# Fitting a minibinder to a bS18 acetyltransferase

A phenylalanine sits on a strand of this target, among hydrophobic neighbors and with acidic and basic side chains close by. The target is the [ribosomal protein bS18]-alanine N-acetyltransferase from Neisseriaceae, and its partner is a 64-residue minibinder.

Target sequence: MKTNRLAQPNDLADLQRIDTQSNPSAWTAAHFEAACTSPHDTVLVLQQQQHIVAFIVWQTVCDEMELHLIATDTAYRQQGCASALIEHMLHVAHQQNIARIFLEVRQSNHAAQQLYAKHGFVHIATRKNYYSNGENAWIMERLC

Starting binder: MKTEEEIEEDREIFEEVKALLKEGRKPMEAAAKSGSQEIKDNFVEAYLEFQKFLSKKFLAPQSR

The predicted pose of the binder on its target:
Amino acid sequence: MKTNRLAQPNDLADLQRIDTQSNPSAWTAAHFEAACTSPHDTVLVLQQQQHIVAFIVWQTVCDEMELHLIATDTAYRQQGCASALIEHMLHVAHQQNIARIFLEVRQSNHAAQQLYAKHGFVHIATRKNYYSNGENAWIMERLC
Amino acid sequence: MKTEEEIEEDREIFEEVKALLKEGRKPMEAAAKSGSQEIKDNFVEAYLEFQKFLSKKFLAPQSR
Repeated sequence: MKTNRLAQPNDLADLQRIDTQSNPSAWTAAHFEAACTSPHDTVLVLQQQQHIVAFIVWQTVCDEMELHLIATDTAYRQQGCASALIEHMLHVAHQQNIARIFLEVRQSNHAAQQLYAKHGFVHIATRKNYYSNGENAWIMERLC
Repeated sequence: MKTEEEIEEDREIFEEVKALLKEGRKPMEAAAKSGSQEIKDNFVEAYLEFQKFLSKKFLAPQSR
């Protein structure tokens, strides 16, 4: 059984381990530390048998949210981990009267785009040459 | 530990940032209705950078 909880300082190594498995622009330890200490950031982990298997990071700015990062340990993929974390973020958004949520996703990341579309995100704009390799980003928005 | 005065100042700043975001997204919303995709892309980018600027400048725990 998988449960979620807020990240704690001693989780940073696991967050980095999971992130580097599939993120070309993996966050540094400093990025994760800043997110865990900011009152406007939320770092939520999904845990199974005391092992972190996935995590999500979002930021709240007034009545809007931005999903910054989501990752699932490759050993636990295709078990609904990312969807469970997104559903929790959406639940929090509802409770906080959030008007909209934004995210950026690589134009080539069709799996993530489909996951976000399943949860009501819509492609609203493209930021050209956004990533370091020159790849465009899709900007997706969910109205709440 | 923040004083009562500092807490009230933070609340006032939060309300001003909220008002600025409301005004800042109006061009983005207008472009969505009538602009070309290029214009819409530009205003969405501008709004998101504006939001990040306000968050970093006024809502982040900069005094820690």

All structures and binding effects here are predicted by computation, and none is measured. Each variant is built from the incumbent, the best design so far, and compared with it. Replacement positions always belong to the binder.

## The strand face and the binder's tail

Is V to M at position 44 an improvement over the incumbent?

Prediction: No, it's a step backward. V44, on the binder's second helix, rests against target I124, A125 and I139. Methionine keeps these contacts and reaches target F102, while binder R25 settles against target R100. The added contacts don't explain the decline, though a compact side chain may simply fit better.

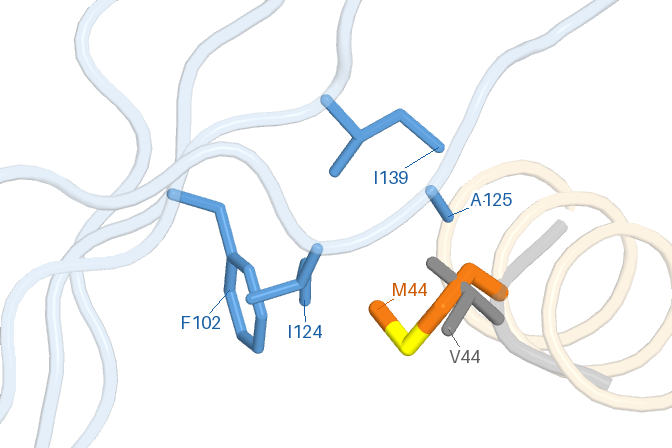
V to M at position 44 beside target F102, I124, A125 and I139, with the old side chain gray, the new one orange and target residues blue. Here and below, any dashes link polar atoms that lie close in one sampled model; the text follows the consensus of the predictions, so the two can differ.

Does E to L at position 49 raise binding?

Prediction: It doesn't; it lowers it sharply. E49, on the second helix, lies against target R127 and forms a salt bridge with it. Leucine cannot pair with that charge, and the variant has no reliable placement on the target.

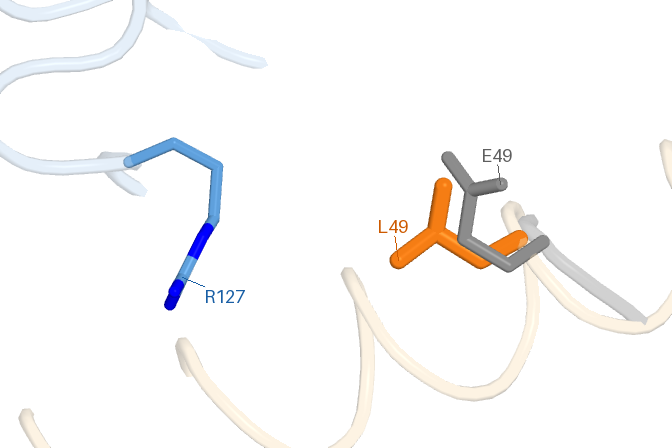
E to L at position 49, with target R127.

How does R to Q at position 64 fare against the incumbent?

Prediction: It fares far worse. Binder R64 ends the tail and holds no lasting contact with the target, yet with glutamine the complex cannot be modelled with confidence. The contacts offer no explanation.

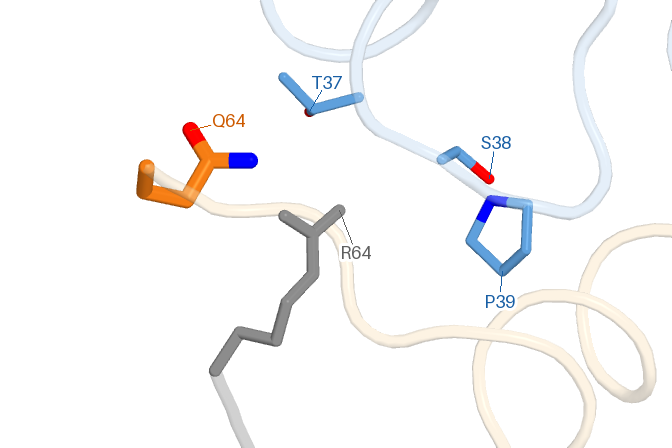
R to Q at position 64, overlaid on the earlier design's pose near target T37, S38 and P39.

If E to M at position 49 were the only difference, would binding stay the same?

Prediction: No, it would fall steeply. Methionine is flexible but uncharged, and like leucine it leaves the binding pose uncertain. Both results suggest that target R127 needs an acidic partner here.

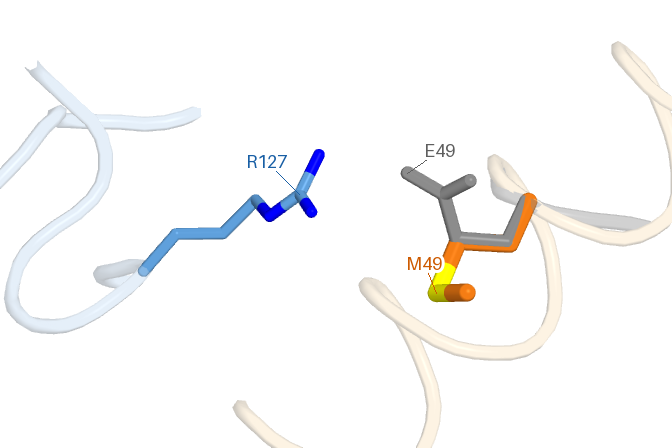
E to M at position 49, with target R127.

## The acidic strand and nearby loops

With Q to R at position 51, does the binder become less sticky?

Prediction: No, it becomes much stickier. Q51, on the second helix, touches target V61 and hydrogen-bonds to target E64. Arginine lies against both and forms salt bridges with target E64 and E66. A long, positive side chain reaching two acids probably accounts for the gain. This variant becomes the incumbent.

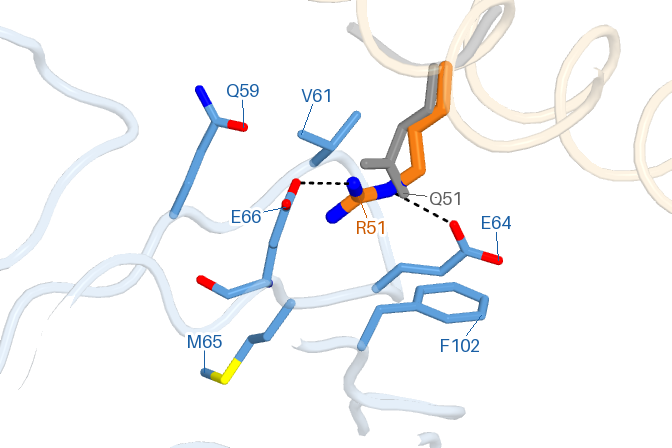
Q to R at position 51, with target V61, E64, E66 and their neighbors.

Does Y to N at position 47 improve on the incumbent?

Prediction: No, it's a large step backward. Y47, one helical turn from binder R51, presses against target E64 and F102 and hydrogen-bonds to that glutamate. Asparagine is probably too short to do both jobs, and no dependable pose emerges.

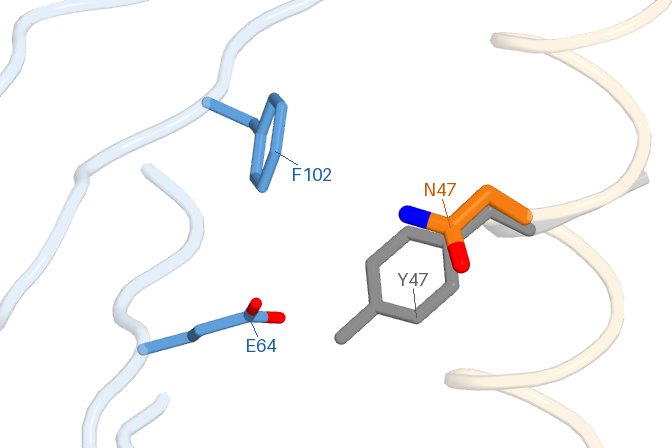
Y to N at position 47, with target E64 and F102.

Does F to M at position 14 raise binding?

Prediction: It doesn't; binding is about flat. F14, on the first helix, rests on target C62, whereas methionine only grazes target C62 and H40. Elsewhere, binder L59 gains contact with target V61, binder S55 loses it, and binder P61 leaves target P39. The ring at position 14 appears dispensable.

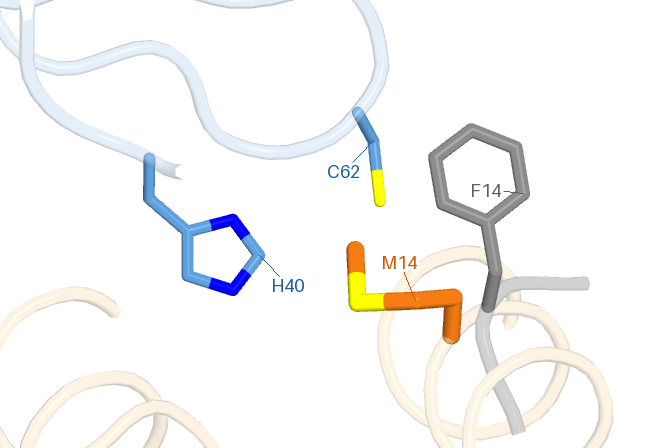
F to M at position 14, with target H40 and C62.

How does S to Y at position 55 fare?

Prediction: It fares better. Serine, late in the second helix, touches only target V61. Tyrosine spreads across target H40, Q59 and V61 and hydrogen-bonds to Q59, while binder P61 shifts from target P39 to S38. The broad ring plausibly covers surface that serine leaves open. The replacement is carried forward.

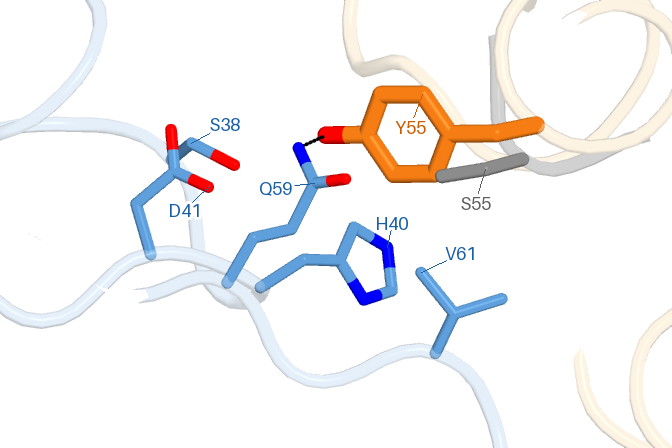
S to Y at position 55, with target H40, Q59, V61 and their neighbors.

With Y to S at position 47 and E to I at position 49, would binding remain the same?

Prediction: No, it would drop a long way. The pair removes both the ring against target E64 and F102 and the salt bridge partner of target R127, and the pose becomes uncertain. Each position has proved sensitive alone, but their shares here cannot be separated.

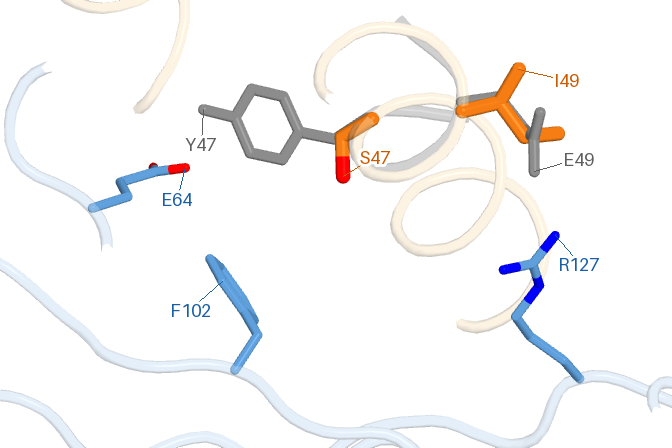
Y to S at position 47 and E to I at position 49, with target E64, F102 and R127.

## Around the histidine loop

Do F to E at position 14 and Q to M at position 62 make the binder less sticky?

Prediction: No, it becomes stickier. E14 trades the ring's contact with target C62 for a hydrogen bond to target H40. In the tail, M62 leans on that same histidine, where glutamine has no steady partner.

Binder K18 also meets target D63, Y55 hydrogen-bonds to target S38, and R64 bonds to the backbone of target C36. Binder R25 loses its salt bridge to target D63, L59 its backbone bond to target H40, and P61 its contact with target S38. Engaging the histidine with both polar and nonpolar side chains may help, but neither replacement can be credited alone. Both enter the incumbent.

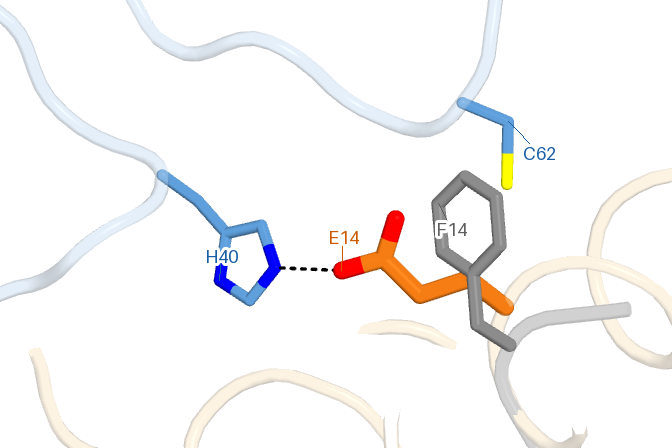
F to E at position 14, with target H40 and C62.

Is L to Q at position 59 an improvement?

Prediction: No, it's a major step backward. L59, late in the second helix, only brushes target H40 and V61, and glutamine makes no lasting contact. Binder Q37 gains a bond to the backbone of target I124, but binder E14, R51 and Y55 lose contacts with target H40, V61 and Q59, respectively. Leucine may help position its neighbors.

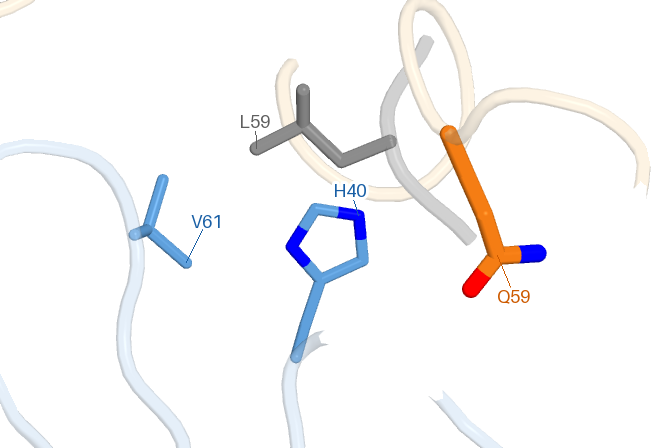
L to Q at position 59, with target H40 and V61.

Do L to F at position 59 and S to D at position 63 raise binding?

Prediction: They don't; they lower it. F59 sits more firmly on target H40 and V61, while D63 in the binder's tail gives up serine's light touch on target P39. Binder Q37 again bonds to target I124, but binder E14 and M62 let go of target H40, and R64 of target C36. Those losses may outweigh the added packing, and either replacement could be responsible.

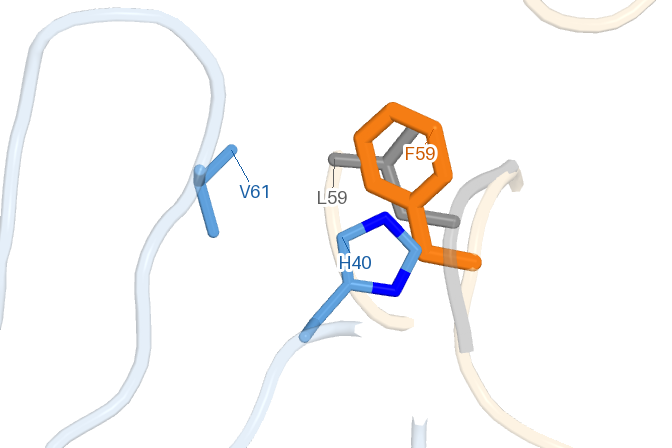
L to F at position 59, with target H40 and V61.

## The center and rim of the site

How does Y to N at position 47 fare in the current incumbent?

Prediction: It fares worse. Asparagine loses tyrosine's hold on target E64 and F102 and merely skims target R100, although binder R25 regains its salt bridge to target D63. The decline is milder than before, but tyrosine's reach still seems to matter.

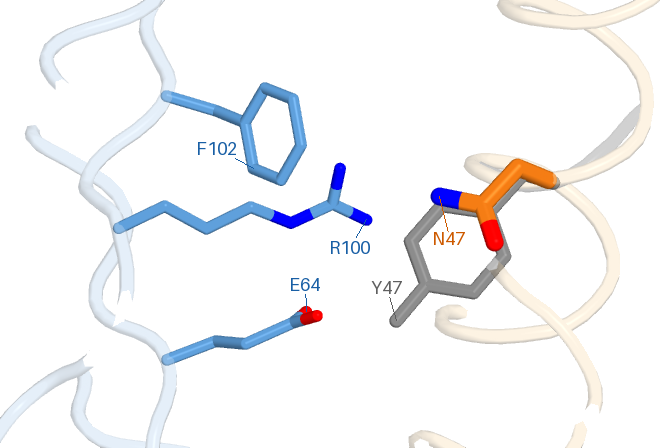
Y to N at position 47, with target E64, R100 and F102.

If R to L at position 25 were the only difference, would binding stay the same?

Prediction: Yes, roughly. R25, on the first helix, forms a salt bridge with target E64 but also lies against the like-charged target R100. Leucine keeps the contact with R100 without either charge interaction, and binder E29 gains a salt bridge to that arginine. The effects may cancel, and R25 stays.

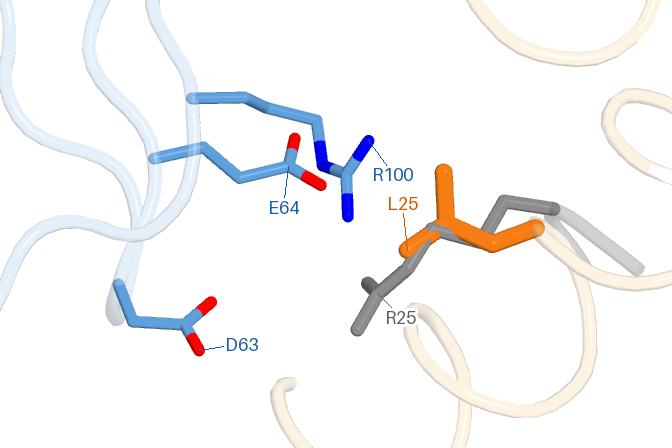
R to L at position 25, with target D63, E64 and R100.

With Y to F at position 55, does the binder become less sticky?

Prediction: No, it is about equally sticky. Phenylalanine still covers target H40, Q59 and V61 but lacks the hydrogen bonds to target S38 and Q59. This suggests that the ring matters more than the hydroxyl. The incumbent keeps tyrosine.

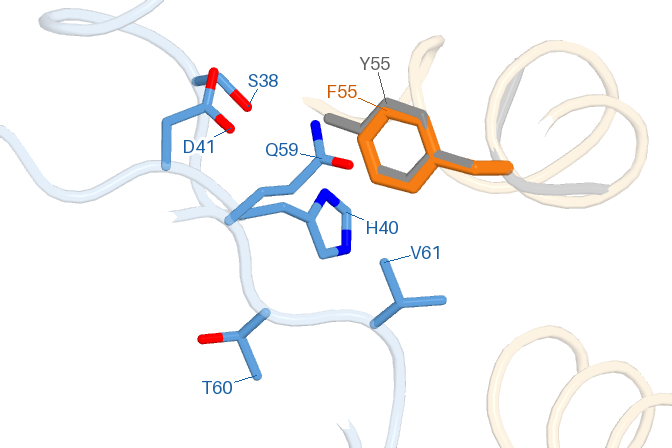
Y to F at position 55, with target S38, H40, Q59, V61 and their neighbors.

Is R to H at position 64 an improvement?

Prediction: No, it's on par. Binder R64 now hydrogen-bonds to the backbone of target C36, T37 and S38 and lies along target T37 to P39. Histidine just brushes P39, so these contacts appear to add little, and the earlier glutamine result remains unexplained. Arginine stays.

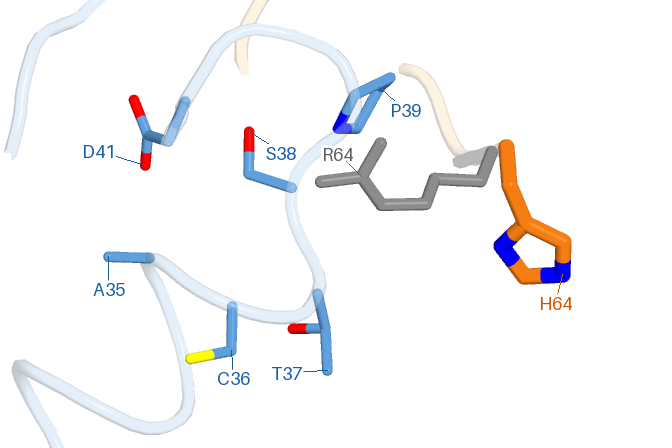
R to H at position 64, with target C36, T37, S38, P39 and their neighbors.

Do L to I at position 21 and V to T at position 44 raise binding?

Prediction: They don't; they lower it. On the first helix, I21 makes fuller contact with target V61 and C62 than leucine does. T44 keeps target A125 but loses I124 and I139. Binder R25, M28 and E29 gain contacts, while V17, K18 and R25 lose others. A hydroxyl may suit the hydrophobic patch poorly, but the two replacements are not separated.

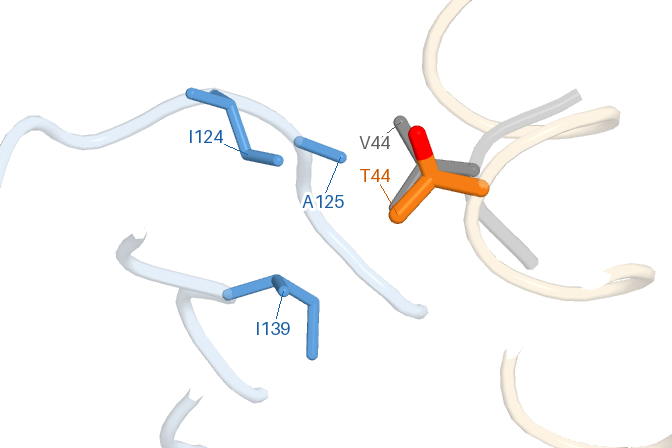
V to T at position 44, with target I124, A125 and I139.

## What the target wants

The best design carries F to E at position 14, Q to R at position 51, S to Y at position 55 and Q to M at position 62. It is predicted to bind far better than the starting binder, with a confidently modelled interface.

Final binder: MKTEEEIEEDREIEEEVKALLKEGRKPMEAAAKSGSQEIKDNFVEAYLEFRKFLYKKFLAPMSR

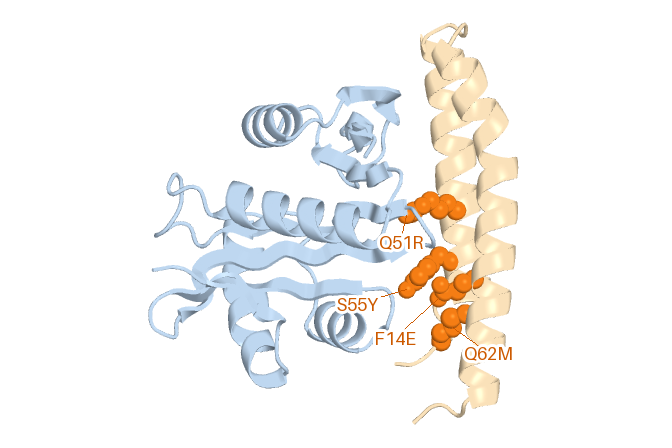
The final complex, with the target pale blue, the binder pale orange and side chains that differ from the start as orange spheres.

The predictions favor an interface carried by the binder's second helix. They favor compact, hydrophobic valine at position 44, tyrosine at 47 against target E64 and F102, glutamate at 49 for target R127, arginine at 51 for target E64 and E66, and an aromatic ring at 55. Binder D41, E45 and L48 also make contacts, but are untested. Around target H40, the preference is for leucine at 59, with glutamate at 14 and methionine at 62 as a pair.

Position 25 tolerates leucine, and position 64 tolerates histidine. The predictions argue against methionine at 44, small side chains at 47, hydrophobic ones at 49, and glutamine at 59 or 64.